The target is a monooxygenase from the FCB group of bacteria: MQAQLITYQLKDISQAEYLKQMVEPDAPIIAKVQGLISKTWLTDVAKNTFGGFYLWENKAAMDNFMHSDLVKAVVSRPYVTNVSSVDFEVNERASQITRGIPLMSSAANA

The starting binder is a nanobody: DVQLQESGGGLVQAGGSLRLSCAASGSTVSDLFVGWWRQAPGKEREFVARIDTDGSTKLADSVKGRFTISIDSAENTLALQMNRLKPEDTAVYYCFAIGSRFYWGQGTQVTVSS

Predicted starting complex, target first:
């Protein structure tokens, strides 16, 4: 299991247009990515910092996503800048104790 | 781990040319999605040019016809040829790559005097 934090900043776009042009169309696409367990979408308007916290079944699924047409498109959008990523192996035992791994049964059927 | 180091920046008069290079270590450049971004003083970092693993390229509208992006496989470097430079091209230019993570170089300063 691999955890990933992706962040970016926005330029020359309103929050309403960001939601309409990126968040709303990309969320259904990302939900279908092979090997994705969950994505938590992150927002800090005051710091102009946005992104997601991802949980992946394994590093290979994360690597496939990073080389996807979607990620290539995102980093090339004129309003997206300063993209950053870090990733970690998940301590699954400890994370289960603290409920850090989502239940997957309903999401797997979507 | 991929490490990126830019070179070739400097001061040039308007209408002049510069060639930027980005040396990669830890991976083969042709196996990566790679490109150039820039940051002008007081502005956000912006896209300049990219080349995909299939060799397809894209340039920002502001640099089309003036800039060319290429890979030198023998040197394992990404290059940006910048022609007909304008004062608004003044920025720090960053090499960028997608591998297992996003990788940024340290940047190289380009200054275009009027």
């Amino acid at each position: 299991m691999q955890a990933q934090l992706i962040t970016y900043q926005l330029k020359d776009i309103s929050q309403a247009e960001y939601l309409k042009q990126m968040v709303e169309p990309d969320a259904p696409i990302i939900a279908k990515v092979q090997g994705l367990i969950s994505k938590t979408w992150l927002t800090d308007v005051a710091k102009n910092t946005f992104g997601g916290f991802y949980l992946w079944e394994n590093k290979a699924a994360m690597d496939n996503f990073m080389h996807s047409d979607l990620v290539k498109a995102v980093v090339s959008r004129p309003y997206v800048t300063n993209v950053s990523s870090v990733d970690f192996e998940v301590n699954e035992r400890a994370s289960q104790i603290t409920r850090g791994i989502p239940l997957m049964s309903s999401a797997a059927n979507a | 781990d991929v490490q990126l180091q830019e070179s070739g920046g400097g001061l040039v008069q308007a209408g002049g040319s510069l060639r930027l290079s980005c040396a990669a270590s830890g991976s083969t450049v042709s196996d990566l999605f790679v490109g150039w971004w820039r940051q002008a003083p007081g502005k956000e970092r912006e896209f300049v040019a990219r080349i995909d693993t299939d060799g397809s390229t894209k340039l920002a509208d502001s640099v089309k016809g003036r800039f060319t992006i290429s890979i030198d496989s023998a040197e394992n470097t990404l290059a940006l040829q910048m022609n007909r430079l304008k004062p608004e091209d003044t920025a720090v230019y960053y090499c960028f790559a997608i591998g297992s993570r996003f990788y940024w170089g340290q940047g190289t300063q380009v200054t275009v005097s009027s």

The site combines a helical face of the target, including Asp63, Met66, Val71, Lys72, Val75 and Ser76, with a neighbouring loop and strand running from Val80 to Asp87. The binder meets it with its three variable loops (CDR1 to CDR3) and part of its framework. Residues are numbered sequentially along each chain, not by an antibody scheme.

All structures and binding changes here are computed, not measured. Every swap is in the binder, and each variant is compared with the baseline, the best design so far.

## Variant 1

Phenylalanine 33 to serine with phenylalanine 102 to arginine: keep or toss? Toss; predicted binding worsens sharply.

In the baseline, CDR1's Phe33 rests against the target's Lys72 and Val75. CDR3's Phe102 lies among the target's Met66, Val71, Val75 and Val83, with a backbone hydrogen bond to Ser85. The variant has no reliable placement. A small polar group and a charged one probably suit these greasy surfaces poorly, though their effects cannot be separated.

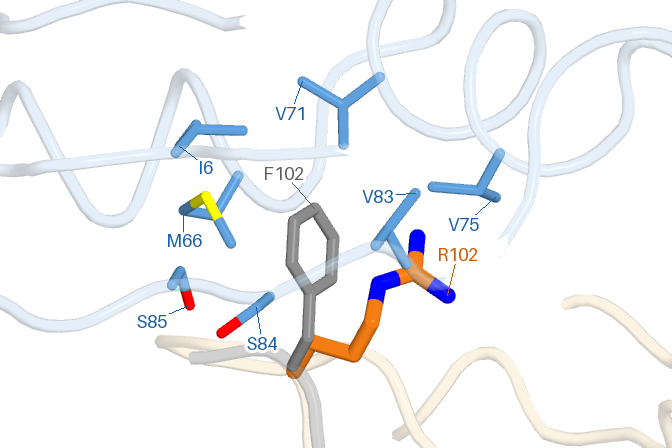
Phenylalanine 102 to arginine, overlaid on the baseline pose near Met66, Val75 and Val83, with the old side chain gray, the new one orange and target residues blue. The close-ups each come from a single predicted structure, whose polar contacts are dashed; some don't hold up in repeat predictions, and the text doesn't count them.

## Variant 2

What is the expected effect of aspartate 52 to glutamine with phenylalanine 102 to tyrosine? They are expected to diminish binding greatly.

Asp52, in CDR2, forms a salt bridge with the target's Lys72, which neutral glutamine cannot do. Tyrosine keeps the ring at 102 but brings a hydroxyl to a largely nonpolar patch. No convincing complex emerges, and either swap could be responsible.

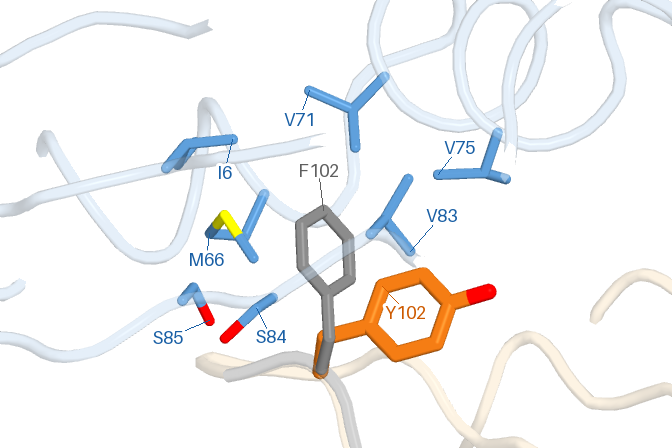
Phenylalanine 102 to tyrosine, overlaid on the baseline pose near the target's Met66, Val71 and Val83.

## Variant 3

After serine 100 to asparagine, does the binder hold the target more or less avidly? Less avidly, the prediction suggests.

Ser100, in CDR3, hydrogen-bonds to the target's Lys59 and Asp63, whereas asparagine only grazes them. The binder's Arg101 gains contact with the target's Ser85, but framework Arg45 loses its hydrogen bonds to the target's Thr81 and Asn82. The short hydroxyl seems to fit better than the longer amide.

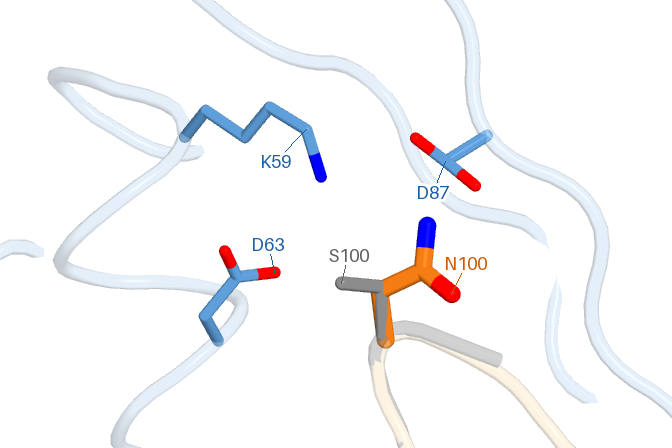
Serine 100 to asparagine, with the target's Lys59, Asp63 and Asp87.

## Variant 4

What does arginine 101 to asparagine do to predicted affinity? It lowers it.

Arg101, in CDR3, makes a salt bridge with the target's Asp87 and hydrogen-bonds to its backbone. Shorter and uncharged, asparagine bonds to the backbone of the target's Ser85 instead, apparently a poor trade. The binder's Arg45 and Ser100 also lose hydrogen bonds.

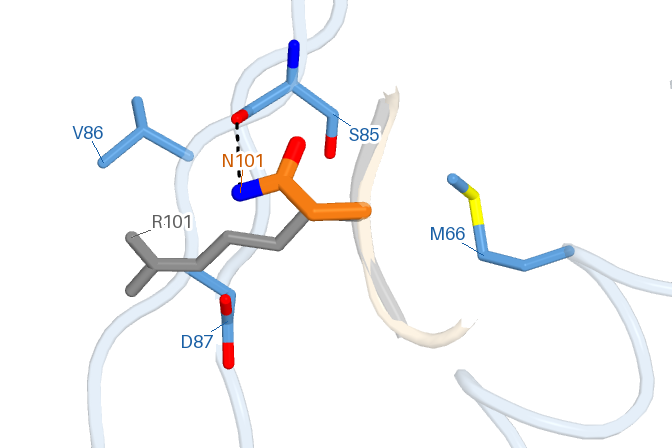
Arginine 101 to asparagine, with the target's Ser85, Val86 and Asp87.

## Variant 5

What's the verdict on aspartate 52 to glycine? Favorable: stronger predicted binding, and this becomes the baseline.

Glycine gives up the salt bridge and packing with the target's Lys72 and makes no lasting contact. The binder's Arg50 also loses its hydrogen bond to the target's Ser76, and framework Trp104 its packing on the target's Val83. These losses do not explain the gain, but the salt bridge appears dispensable.

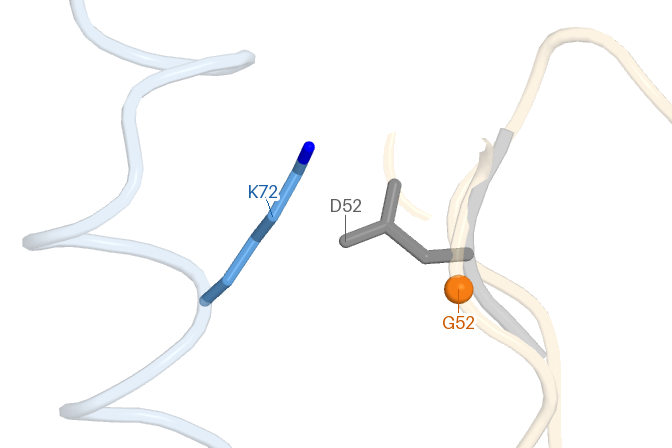
Aspartate 52 to glycine, with the target's Lys72.

## Variant 6

Does threonine 53 to serine bind more tightly than the baseline? No, modelled binding is essentially unchanged, so threonine stays.

In the new baseline, CDR2's Thr53 hydrogen-bonds to the target's Lys72. Serine retains a hydroxyl but not the contact, suggesting that this bond adds little.

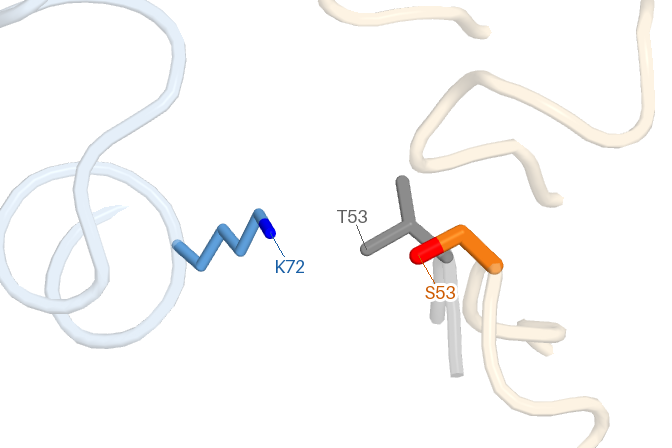
Threonine 53 to serine, with the target's Lys72.

## Variant 7

Lysine 58 to glutamate: keep or toss? Keep; predicted binding improves, and the baseline now carries Gly52 and Glu58.

Neither side chain at this CDR2 position touches the target consistently. The binder's Arg50 gains packing on the target's Ser76, while its Phe96 loses packing on the target's Val75. The charge reversal may act indirectly, but the contacts give no clear reason.

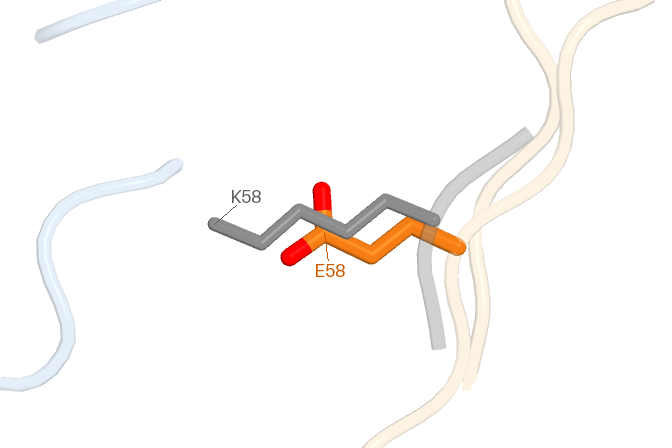
Lysine 58 to glutamate, with no target residue near enough to draw.

## Variant 8

With Glu58 in place, what is the expected effect of threonine 53 to serine? It is expected to have no real effect, and threonine remains.

Thr53 now only brushes the target's Lys72, and serine makes no persistent contact, so there seems little to lose.

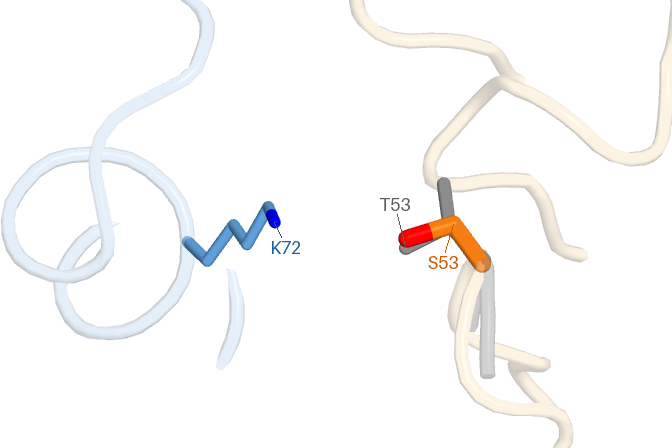
Threonine 53 to serine on the updated baseline, with the target's Lys72.

## Variant 9

After isoleucine 98 to alanine, is binding more or less avid? Apparently neither; it looks unchanged in the model, and the baseline stands.

Ile98, in CDR3, lies against the target's Met66 and Val75, which alanine no longer reaches. The binder's Ser100, Arg101 and Phe102 also shed peripheral contacts, while its Glu46 gains packing on the target's Lys11. Bulk at 98 seems optional despite the hydrophobic surroundings.

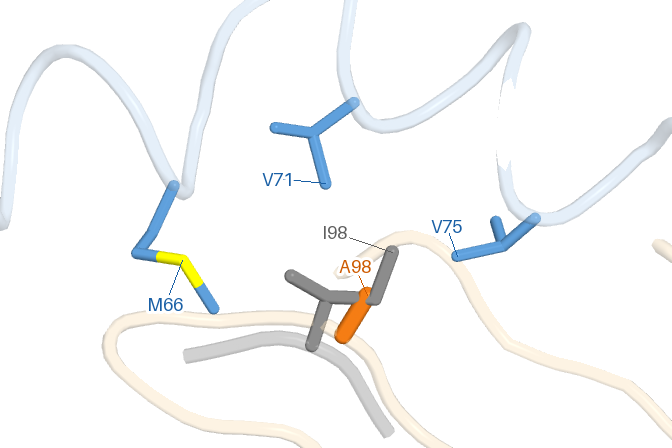
Isoleucine 98 to alanine, with the target's Met66, Val71 and Val75.

## Variant 10

What does arginine 101 to proline do to predicted affinity? It lowers it steeply, and the swap is dropped.

Arg101 here leans on the target's Val86 as well as pairing with Asp87. With proline, the binder finds no dependable pose. Like asparagine it lacks the charge, and its rigid ring may also distort the backbone beside the binder's Phe102.

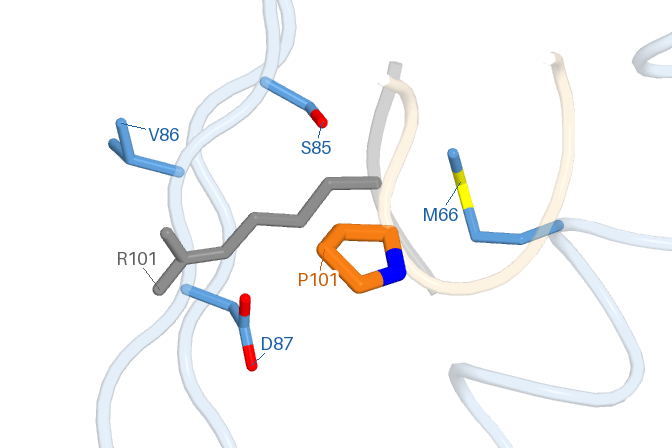
Arginine 101 to proline, overlaid on the baseline pose near the target's Val86 and Asp87.

## Variant 11

What's the verdict on phenylalanine 33 to lysine? Unfavorable: much weaker predicted binding.

The ring that covers the target's Val75 and Lys72 becomes a flexible, positive chain, and the docking turns uncertain. Lost nonpolar packing is a likely cause, perhaps worsened by repulsion from that target lysine.

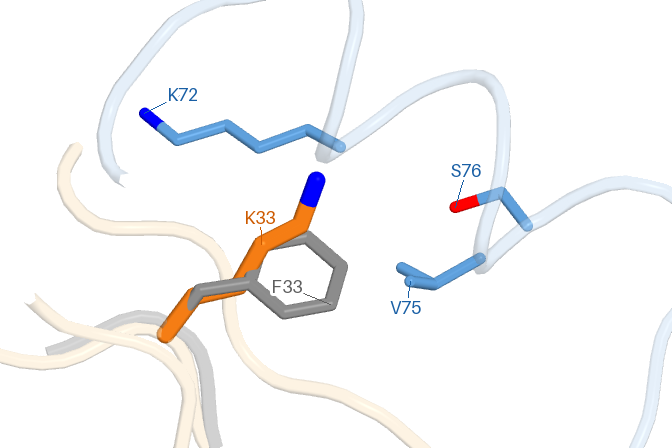
Phenylalanine 33 to lysine, overlaid on the baseline pose near the target's Lys72 and Val75.

## Variant 12

Does phenylalanine 102 to leucine bind more tightly than the baseline? No; computed binding is far weaker.

Phe102 bridges the target's helical face and strands, here reaching Ile6 too. Leucine is also hydrophobic, yet yields no trustworthy pose. This lone swap suggests that the patch needs the ring's size and flat shape as well.

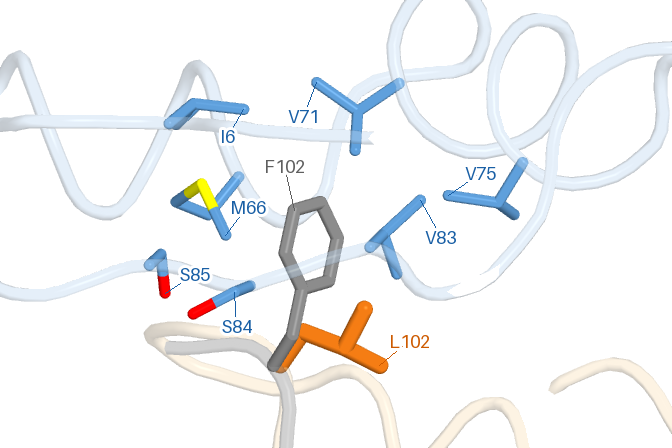
Phenylalanine 102 to leucine, overlaid on the baseline pose near the target's Ile6, Met66, Val75 and Val83.

## Variant 13

Arginine 50 to lysine: keep or toss? Either would do, as predicted binding is unaffected; the baseline retains arginine.

Arg50, in CDR2, both touches and hydrogen-bonds to the target's Ser76. Lysine preserves the bond without the packing, and the binder's Thr53 regains its bond to the target's Lys72. Either long, positive donor seems adequate.

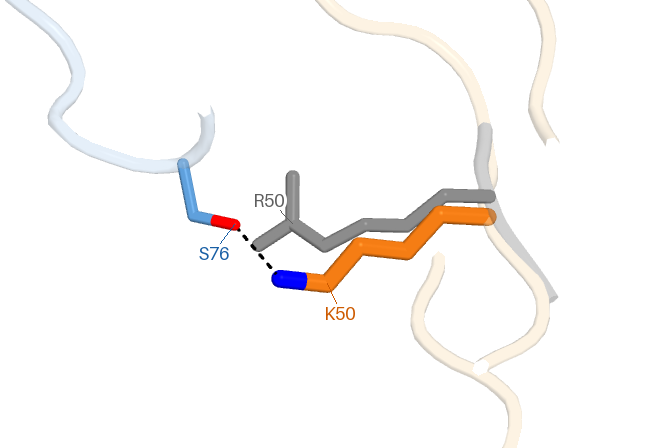
Arginine 50 to lysine, with the target's Ser76.

## Variant 14

What is the expected effect of serine 100 to glycine with arginine 101 to threonine? They are expected to diminish binding severely.

Together they remove the hydroxyl that bonds to the target's Lys59 and Asp63 and the charge that pairs with Asp87. No credible pose remains. CDR3 probably needs these polar anchors, though the share of each is unknown.

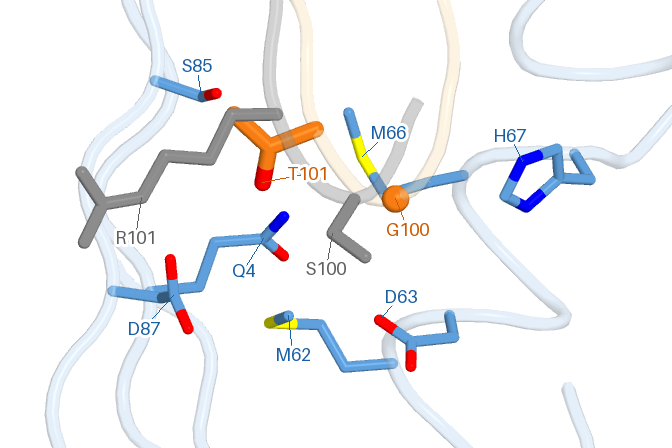
Serine 100 to glycine and arginine 101 to threonine, overlaid on the baseline pose near the target's Asp63 and Asp87.

## Variant 15

After arginine 50 to histidine with phenylalanine 102 to threonine, is binding more or less avid? Far less avid, according to the model.

The binder has no well-defined position. Histidine may fall short of the target's Ser76, and threonine is too small to cover the patch around Met66 and Val83. The leucine result makes position 102 a suspect, without clearing histidine.

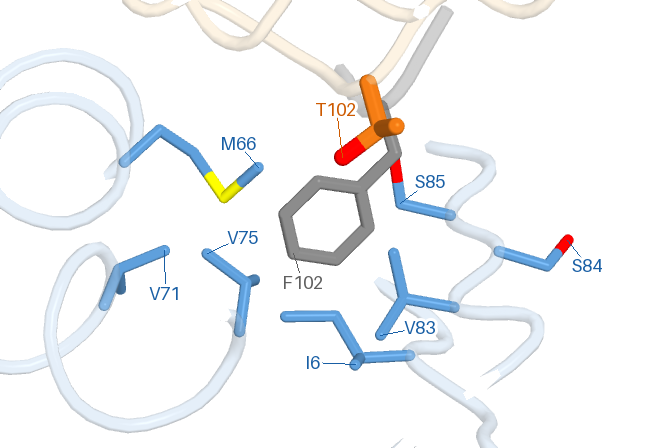
Phenylalanine 102 to threonine, overlaid on the baseline pose near the target's Met66, Val75 and Val83.

## Variant 16

What does phenylalanine 33 to glutamine with phenylalanine 96 to isoleucine do to predicted affinity? The pair lowers it drastically.

Phe33 covers the target's Lys72 and Val75, and CDR3's Phe96 sits on the target's Val83. Without both rings, no firm arrangement is predicted. Lost packing is plausible, but cannot be assigned to one position.

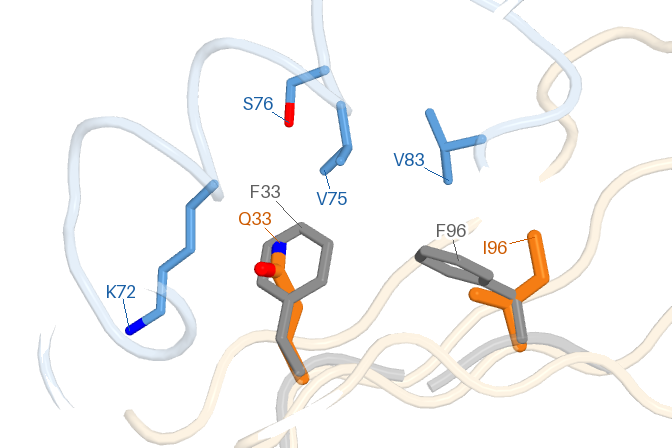
Phenylalanine 33 to glutamine and phenylalanine 96 to isoleucine, overlaid on the baseline pose near the target's Lys72, Val75 and Val83.

## Variant 17

What's the verdict on phenylalanine 33 to leucine with phenylalanine 96 to methionine? Unfavorable: predicted binding is much weaker.

Leu33 still meets the target's Lys72 but misses Val75, and Met96 loses hold of the target's Val83. Both replacements are nonpolar, so aromatic shape probably matters at one or both positions.

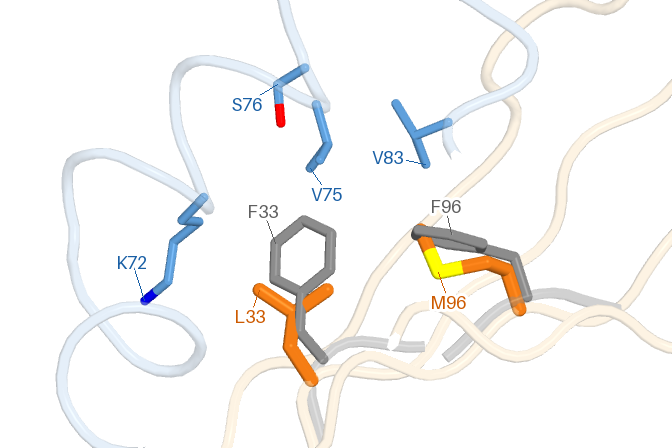
Phenylalanine 33 to leucine and phenylalanine 96 to methionine, with the target's Lys72, Val75 and Val83.

## Variant 18

Does glycine 99 to glutamine bind more tightly than the baseline? No; predicted binding is weaker, and glycine stays.

Both residues merely skim the target's Met66 and His67, and the binder's Phe96 even regains contact with the target's Val75. The contacts leave the decline unexplained; glycine may allow a bend that CDR3 needs.

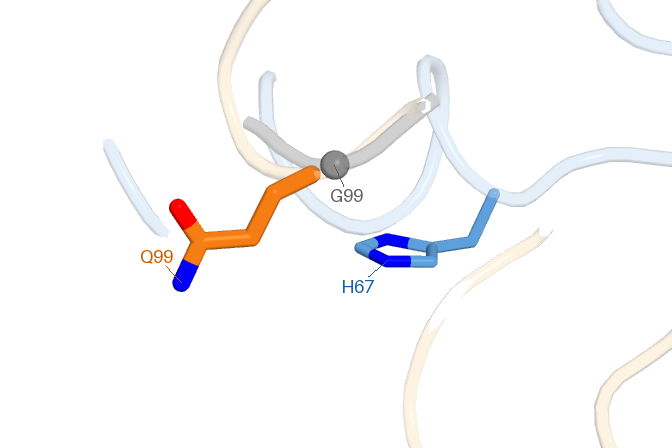
Glycine 99 to glutamine, with the target's His67.

## Variant 19

Valine 34 to isoleucine with isoleucine 98 to valine: keep or toss? Keep; predicted binding improves, and both join the baseline.

Position 34, in CDR1, makes no regular target contact before or after. Val98 only lightly touches the target's Met66, Val71 and Val75, and the binder's Ser100 loses its bond to the target's Lys59. The contacts do not account for the gain, and neither swap can be credited alone.

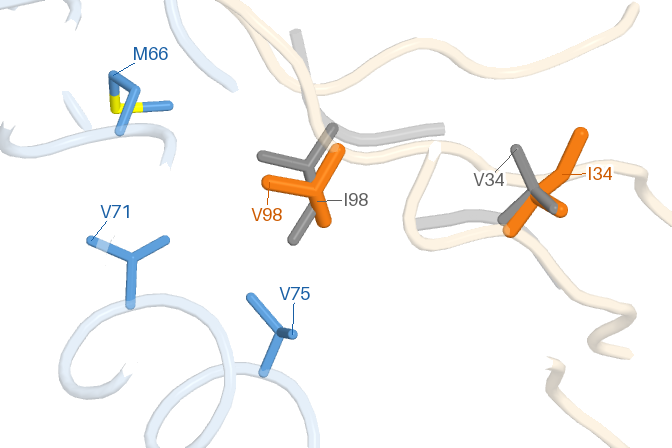
Isoleucine 98 to valine and valine 34 to isoleucine, with the target's Met66, Val71 and Val75.

## The resulting design

This variant is the best overall. It carries Ile34, Gly52, Glu58 and Val98, and is predicted to bind far better than the start, with a confidently modelled interface.

Its sequence is: DVQLQESGGGLVQAGGSLRLSCAASGSTVSDLFIGWWRQAPGKEREFVARIGTDGSTELADSVKGRFTISIDSAENTLALQMNRLKPEDTAVYYCFAVGSRFYWGQGTQVTVSS

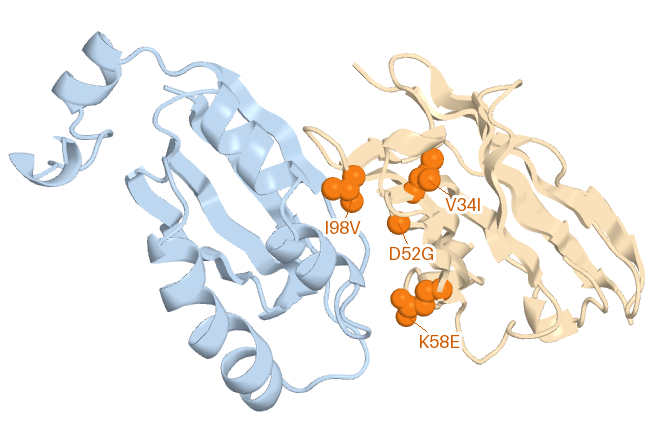
The final complex, with the target pale blue, the binder pale orange and side chains that differ from the start as orange spheres.

## What the target wants

The predictions favor phenylalanine at binder position 102, covering the target's hydrophobic patch around Met66, Val71, Val75 and Val83, and at 33, against the target's Lys72 and Val75. They also support Phe96, though it is only swapped alongside Phe33. In CDR3 they prefer a flexible Gly99, a small hydroxyl at 100 for the target's Asp63, and a long, positive Arg101 for the target's Asp87. The binder's framework residues Trp37, Arg45, Glu46 and Trp104 add contacts but are untested.

There is more freedom elsewhere in the binder: arginine or lysine at 50, threonine or serine at 53, and a smaller nonpolar residue at 98. Glycine at 52 and glutamate at 58 are favored without steady target contact. The predictions argue against replacing the aromatic rings, even with other nonpolar groups, enlarging positions 99 or 100, or putting a short neutral residue or proline at 101.